# Weighing substitutions in an antibody Fv against EntH

The target is the proofreading thioesterase EntH from Citrobacter koseri: MIWKRHLTLDELNATSLNTMVAHLAIVYTRLGDDVLEAEMPVDARTHQPFGLLHGGASAALAETLGSMAGYLMTRDGQCVVGTELNATHHRAVSQGKVRGVCQPLHLGRQSQSWEIVIFDEQGRRCCTCRLGTAVMG

The starting Fv, numbered sequentially along each of VH and VL: VH: QVELVQSGAEVKKPGESLKISCKGSGYTLINPYAGWVRQAPGKGLEWMGEININIGKAEYSPSFQGQVTISADKSISTAYLQWSSLKASDTAMYYCARRFGYELAYRYWGQGTLVTVSS VL: DIALTQPASVSGSPGQSITISCTGTSSDFGKAAPVSWYQQHPGKAPKLMIYESSSRPSGVSNRFSGSKSGNTASLTISGLQAEDEADYYCSSVASKKYRRVFGGGTKLTVL

Computed backbone of the complex, before any changes:
Amino acid sequence: MIWKRHLTLDELNATSLNTMVAHLAIVYTRLGDDVLEAEMPVDARTHQPFGLLHGGASAALAETLGSMAGYLMTRDGQCVVGTELNATHHRAVSQGKVRGVCQPLHLGRQSQSWEIVIFDEQGRRCCTCRLGTAVMG
Amino acid sequence: QVELVQSGAEVKKPGESLKISCKGSGYTLINPYAGWVRQAPGKGLEWMGEININIGKAEYSPSFQGQVTISADKSISTAYLQWSSLKASDTAMYYCARRFGYELAYRYWGQGTLVTVSS
Amino acid sequence: DIALTQPASVSGSPGQSITISCTGTSSDFGKAAPVSWYQQHPGKAPKLMIYESSSRPSGVSNRFSGSKSGNTASLTISGLQAEDEADYYCSSVASKKYRRVFGGGTKLTVL
Repeated sequence: MIWKRHLTLDELNATSLNTMVAHLAIVYTRLGDDVLEAEMPVDARTHQPFGLLHGGASAALAETLGSMAGYLMTRDGQCVVGTELNATHHRAVSQGKVRGVCQPLHLGRQSQSWEIVIFDEQGRRCCTCRLGTAVMG
Repeated sequence: QVELVQSGAEVKKPGESLKISCKGSGYTLINPYAGWVRQAPGKGLEWMGEININIGKAEYSPSFQGQVTISADKSISTAYLQWSSLKASDTAMYYCARRFGYELAYRYWGQGTLVTVSS
Repeated sequence: DIALTQPASVSGSPGQSITISCTGTSSDFGKAAPVSWYQQHPGKAPKLMIYESSSRPSGVSNRFSGSKSGNTASLTISGLQAEDEADYYCSSVASKKYRRVFGGGTKLTVL
């Protein structure tokens, strides 16, 4: 396992209270050896005006995953801040939920790079994201 | 490093008002929430509430709702705890505390402000 | 709604290991809430000893360890030393409403 901090999924989800993460109903669903996963509904909370998953909601899911994964790769007294986010939207989603899968691309002493891929319920790739983070502390 | 400096000890009479302060300084990336914790003589720690210093919105423990006012001045990184009318039962040590980054724990603590309320 | 129950006191001899329990009255505590532990010597401010249930801040001895299982969190101190004599408090944040709670505190006596 790559993680330097040891929180359960329930503890991770507790950090979302009274934040945008809870407003979008994002829920962390798996913490694996080198992966963090979360789900987000596709409904009125995350729809854009024509009833498709808002591209900004997908970006928020990616930012959420990458920032939390980045935090889990820090030691005591450190934290992370996002430096850039890139998102490429491949496929529209109108209902159900999406699943984000976050994995590392680069884990440096002062910077990290994360890939987040978002899938629909059929396992189709809907969005590909990259989040850069700076390690502070 | 991060430092929380509280205002000095207070000796007051019942019915008087009081405002105590907690000024933060030092390293960046501390969380914007400042908490207040009471400890009556010989007793345990009680969470009173906390405030997001950046937006000025306070949350209160049900036991302290309506009993105190928590406020902040963002420009000087300072949180305040205020009573409009002190009671003898308000005699206690009052600590301020701050979080770091994403952590929910209180990592940083002020030195405490002793408030004594007696006739 | 969470209440955290700790024993009022525990004791041990130098070199022993002791464990202080912190039990929540709500099933939400066992499932969701990260736990922190604070040490307080007489006349001093509390000091964070454990956060996120099992993590140690830099500068805290590895003799201190934390765990959580079900509705009970535990602070274990191995190789007990005289300076460990203090009051110890657990704390957590309610998962459904942002409200912080402290346990009643445990006085540790080193015999």

Every structure here is modelled, and every verdict on binding is a prediction rather than a measurement.

## VH Y27S + VL E52K

In the starting design, our first baseline, VH Y27 hydrogen-bonds to the backbone of target G137. VL E52 forms a salt bridge with target R5, rests against L7 and Y71, and hydrogen-bonds to Y71. What is the predicted effect of VH Y27S + VL E52K on binding?

Strongly negative, so the baseline stays. No reliable pose emerges. Lysine probably repels target R5, although the shortened VH side chain may share the blame.

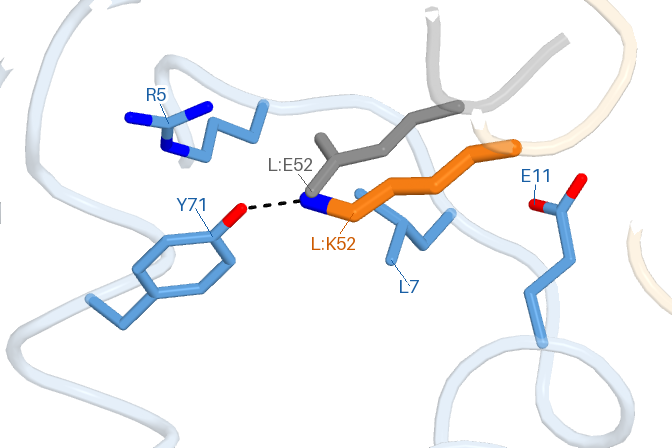
VL E52K, with the old side chain gray, the new one orange, and target R5, L7, E11 and Y71 blue. In every panel, a dashed line is a polar contact in that particular model; only those that persist from model to model count as bonds in the text.

## VL A33L

VL A33 only grazes target E11. Would VL A33L make the binder better?

Probably not; it is predicted to be far worse and is dropped. The complex cannot be modelled confidently, so contacts offer no explanation. Leucine may not fit the loop as it stands.

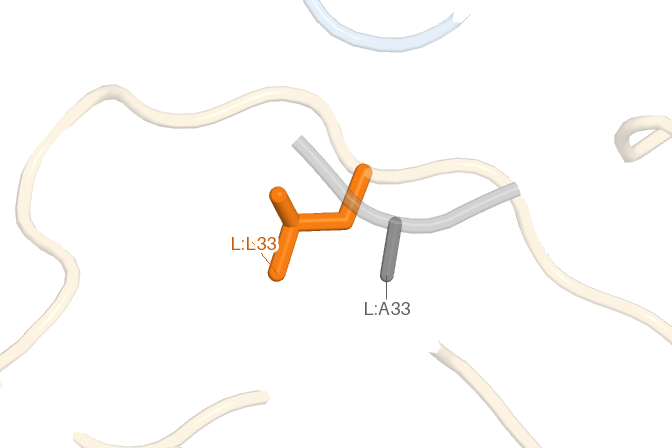
VL A33L, with no target residue near enough to show.

## VL A32L + VL P34F

VL A32 brushes target D10, E11 and A14, while VL P34 lies against L7 and E11. Could VL A32L + VL P34F weaken the interaction?

Unlikely; the pair is predicted to strengthen it and joins the baseline. VL F34 keeps proline's partners, reaches target T15 and adds a backbone hydrogen bond to E11, which VL L32 merely skims. Elsewhere, VH Y102 gains a hydrogen bond to the target V80 backbone, though it and VH F100 lose some packing. The phenylalanine plausibly covers more surface, but neither substitution is tested alone.

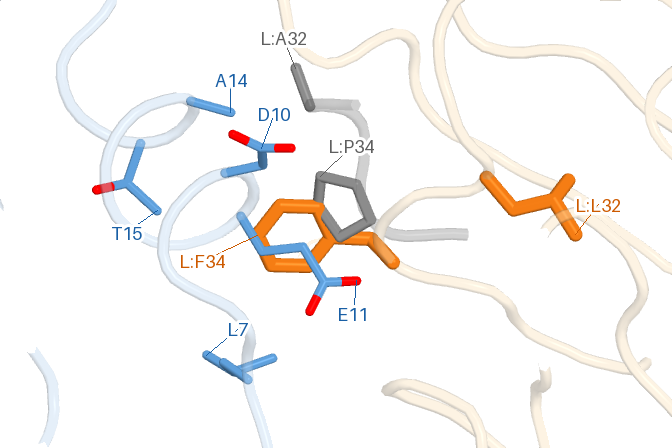
VL A32L + VL P34F beside target L7, D10, E11, A14 and T15.

## VH Y33F + VH E103D

VH Y33 has no consistent target contact. VH E103 makes a salt bridge with target R5, close to the like-charged D76. How is VH Y33F + VH E103D expected to affect binding?

Very negatively, and both are discarded. There is no trustworthy pose to inspect. The shorter aspartate may miss target R5, or the lost tyrosine hydroxyl may support the binder's own loops.

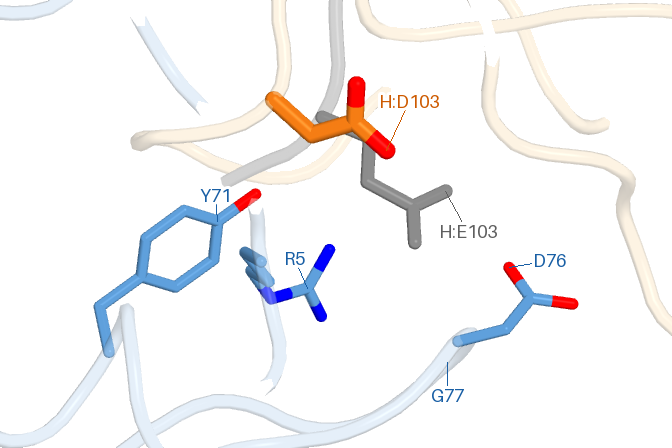
VH E103D among target R5, Y71, D76 and G77.

## VH Y102F + VL A33P

VH Y102 sits against target Y71 and C79 and hydrogen-bonds to the V80 backbone. VL A33 hardly reaches target E11. Would VH Y102F + VL A33P improve the binder?

Probably not; the prediction is worse, and the baseline holds. VH F102 retains only target Y71, while VL P33 remains peripheral. Losing the hydroxyl's bond may outweigh contacts gained elsewhere, though proline could also constrain its loop.

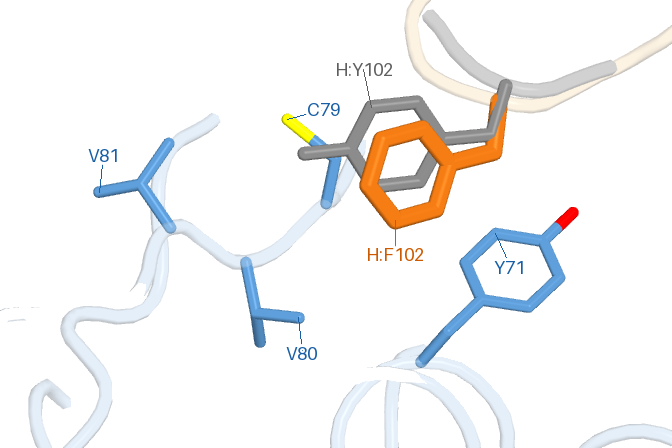
VH Y102F with target Y71, C79, V80 and V81.

## VL A33L between VL L32 and F34

VL A33 still just grazes target E11, but its neighbours differ from those at the start. Could VL A33L weaken the interaction here?

Unlikely; it is predicted to strengthen it and is kept. Leucine settles against target D10 and E11, while VL K31 gains contact with target D10, VL Y98 with A14, and VH F100 with Q78. Since the same substitution fares far worse in the starting loop, its new neighbours probably position it to fit.

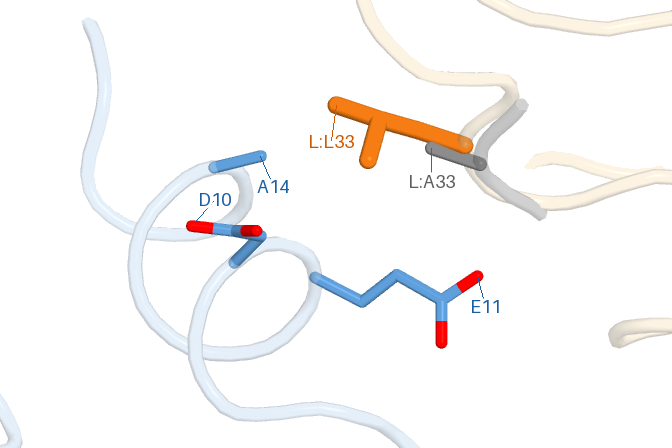
VL A33L next to target D10, E11 and A14.

## VH Y102Q + VL R56N

In this baseline, VH Y102 contacts only target Y71, and VL R56 brushes D76. What is the predicted effect of VH Y102Q + VL R56N?

Positive, and both carry forward. VH Q102 stays against target Y71 and hydrogen-bonds to the V80 backbone, while VL N56 remains marginal. A flexible amide may reach that backbone more easily here, but the credit cannot be divided.

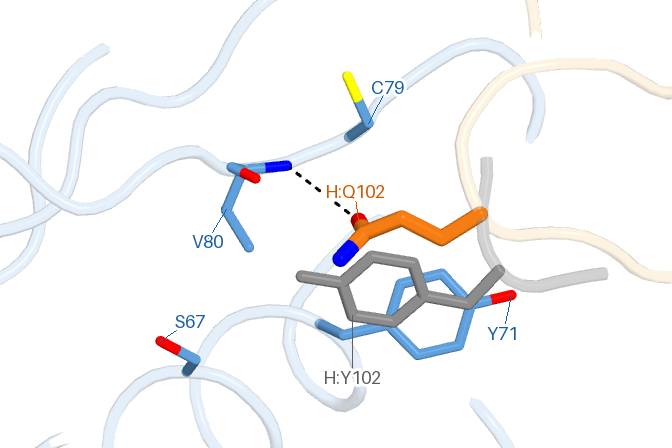
VH Y102Q with target S67, Y71, C79 and V80.

## VL F34L + VL N56R

VL F34 covers target L7, E11 and T15, with a backbone hydrogen bond to E11. VL N56 skims target D76. Would VL F34L + VL N56R make a better binder?

Probably not; the candidate is computed to be worse and is set aside. VL L34 loses target T15 but keeps the rest, and VL R56 forms no salt bridge. Despite new packing elsewhere, leucine may cover this helix less well; the arginine could also contribute.

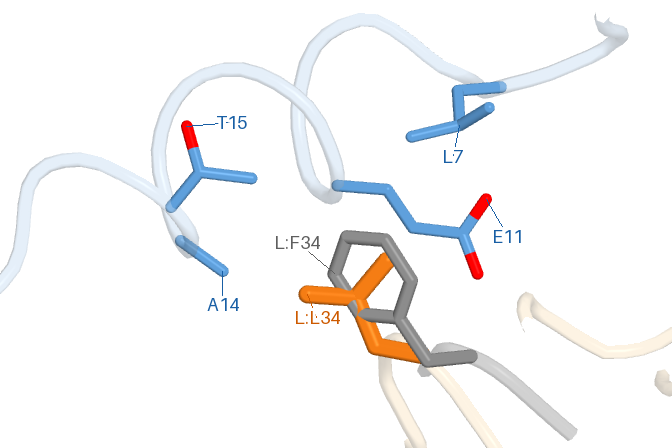
VL F34L beside target L7, E11, A14 and T15.

## VL S58K

VL S58 hydrogen-bonds through its backbone to target D76. Could VL S58K weaken the interaction?

Unlikely; predicted binding stays similar, and serine remains. The bond survives, presumably because it needs no particular side chain. Elsewhere, VH Q102 loses its bond to target V80 and VL F34 its contact with T15, without evident cost.

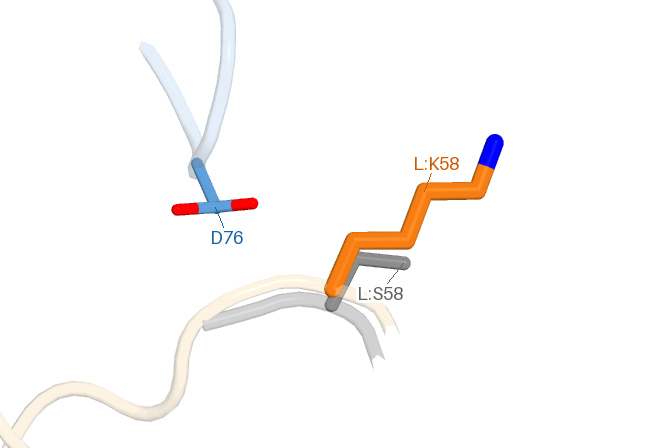
VL S58K near target D76.

## VL Y51H + VL Y98W

Framework residue VL Y51 leans on target D76 and hydrogen-bonds to it. VL Y98 lies against target A14 and T15, bonding to both backbones. What should VL Y51H + VL Y98W do to binding?

The predicted effect is negative, so neither is kept. VL H51 retains the bond but loses the packing. VL W98 reaches target L17 but gives up the T15 bond. Either loss could be responsible.

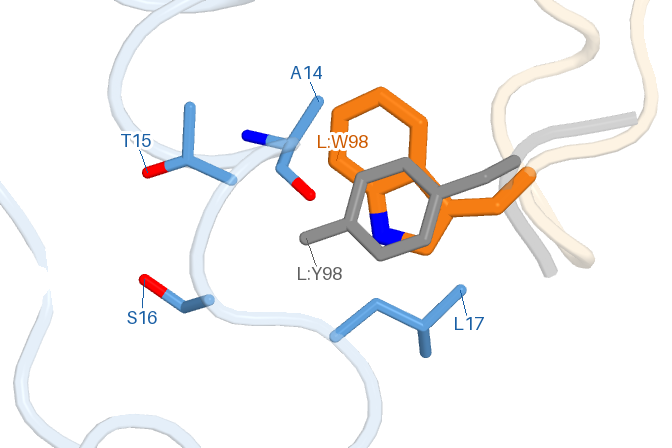
VL Y98W alongside target A14, T15, S16 and L17.

## VL K96L

VL K96 makes only glancing contact with target L17. Would VL K96L make the binder better?

Probably not; the prediction is about unchanged, so lysine stays. Leucine is equally peripheral, although VL K97 now meets target L17. A hydrophobic side chain probably earns little without a surface to bury against.

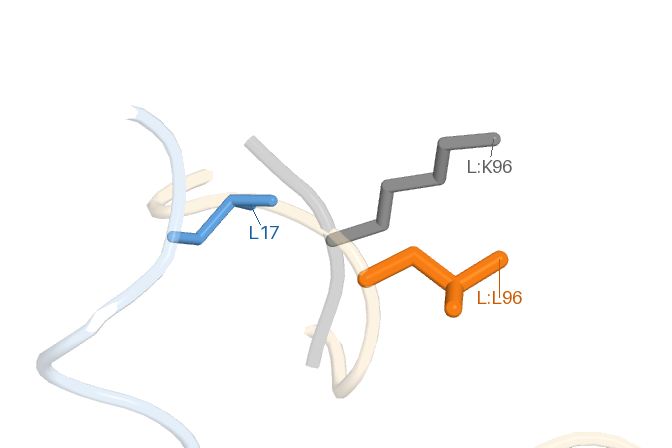
VL K96L near target L17.

## VH Q102Y + VL Y98P

VH Q102 touches target Y71 and bonds to the V80 backbone, while VL Y98 holds A14 and T15. Could VH Q102Y + VL Y98P weaken the interaction?

Unlikely; it is expected to stay similar, and the baseline stands. VH Y102 preserves glutamine's contacts and adds target C79. VL P98 trades tyrosine's packing and bonds for contact with target L17. The changes may offset each other, or both may matter little.

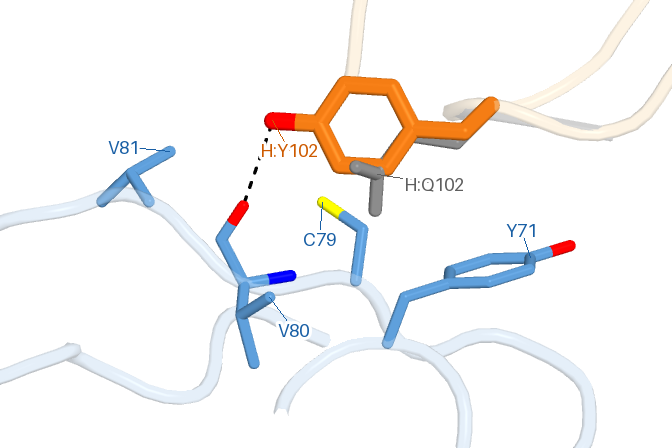
VH Q102Y with target Y71, C79, V80 and V81.

## VH Q102F + VL F34P

VH Q102 engages target Y71 and V80, and VL F34 spans L7, E11 and T15. What is the predicted effect of VH Q102F + VL F34P?

Strongly negative, and the candidate is rejected. The pose shifts: VH F102 meets target S67, M68 and Y71 without the V80 bond, and VL P34 touches E11 and A14. VL L33 loses its packing, and VL E52 its salt bridge with target R5. Together, the substitutions probably unseat the light chain.

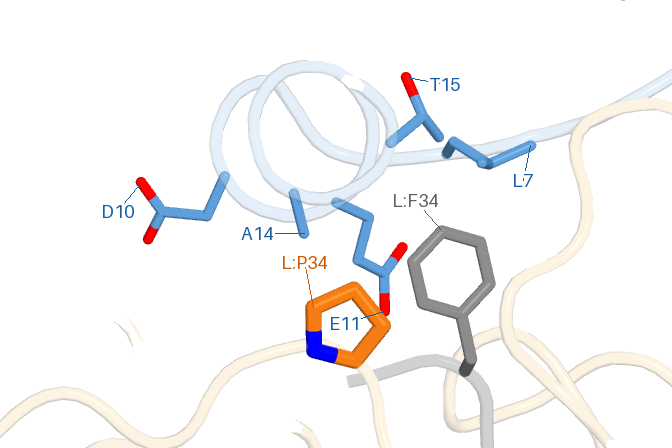
VL F34P beside target L7, D10, E11, A14 and T15.

## VH E103W

VH E103 pairs with target R5 while sitting near the acidic D76. Would VH E103W improve the binder?

Probably not; modelled binding is about the same, and glutamate stays. Tryptophan nestles against target T15, M68 and Y71, and VH I30 and F100 gain contacts. This packing may balance the losses: the salt bridges of VH E103 and R107, the VH Q102 hydrogen bond, and the contact of VL F34 with target T15.

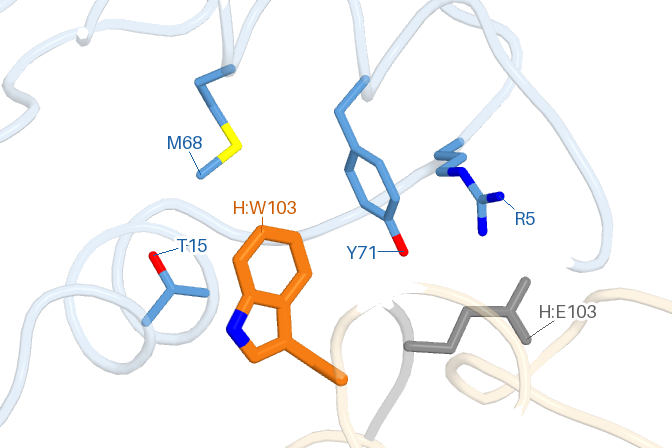
VH E103W among target R5, T15, M68 and Y71.

## What EntH wants from a binder

The best design carries VH Y102Q + VL A32L + VL A33L + VL P34F + VL R56N and is predicted to bind far better than the start: VH: QVELVQSGAEVKKPGESLKISCKGSGYTLINPYAGWVRQAPGKGLEWMGEININIGKAEYSPSFQGQVTISADKSISTAYLQWSSLKASDTAMYYCARRFGQELAYRYWGQGTLVTVSS VL: DIALTQPASVSGSPGQSITISCTGTSSDFGKLLFVSWYQQHPGKAPKLMIYESSSNPSGVSNRFSGSKSGNTASLTISGLQAEDEADYYCSSVASKKYRRVFGGGTKLTVL

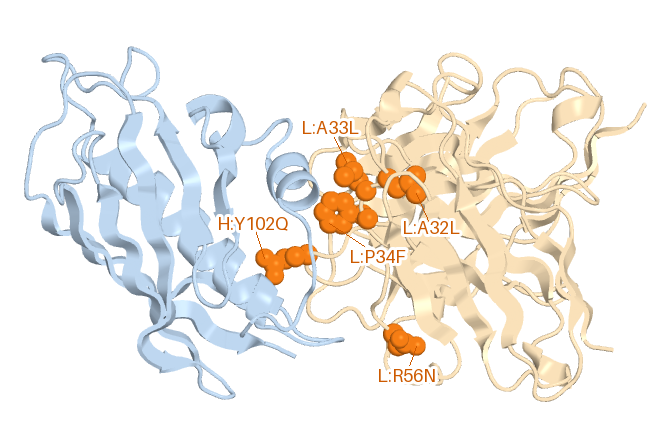
The final complex, with the target pale blue, the binder pale orange and the substituted side chains as orange spheres.

The predictions favor bulky hydrophobic side chains against target L7, D10, E11 and T15: phenylalanine at VL 34 and leucine at VL 33, the latter helping only in the loop that carries VL L32 and F34. At VH 102, they favor a side chain that can both rest on target Y71 and hydrogen-bond to the V80 backbone, as glutamine and sometimes tyrosine do.

Complementary charges surround this packing in the best model. VL E52 and VH E103 pair with target R5, VH R107 with D76, VL K31 with D10, and VL K68 with E11. VL Y51 and Y98 add hydrogen bonds, while VH L29 and F100 cover target G77 to C79 and M136. VL 58 and VL 96 tolerate the substitutions tried, and VH 103 accepts tryptophan, all without predicted gain.

The predictions argue against reversing the charge at VL 52, shrinking VL 34 or VL 51, shortening VH 103 to aspartate, or placing phenylalanine at VH 102, though each of these warnings rests on paired substitutions.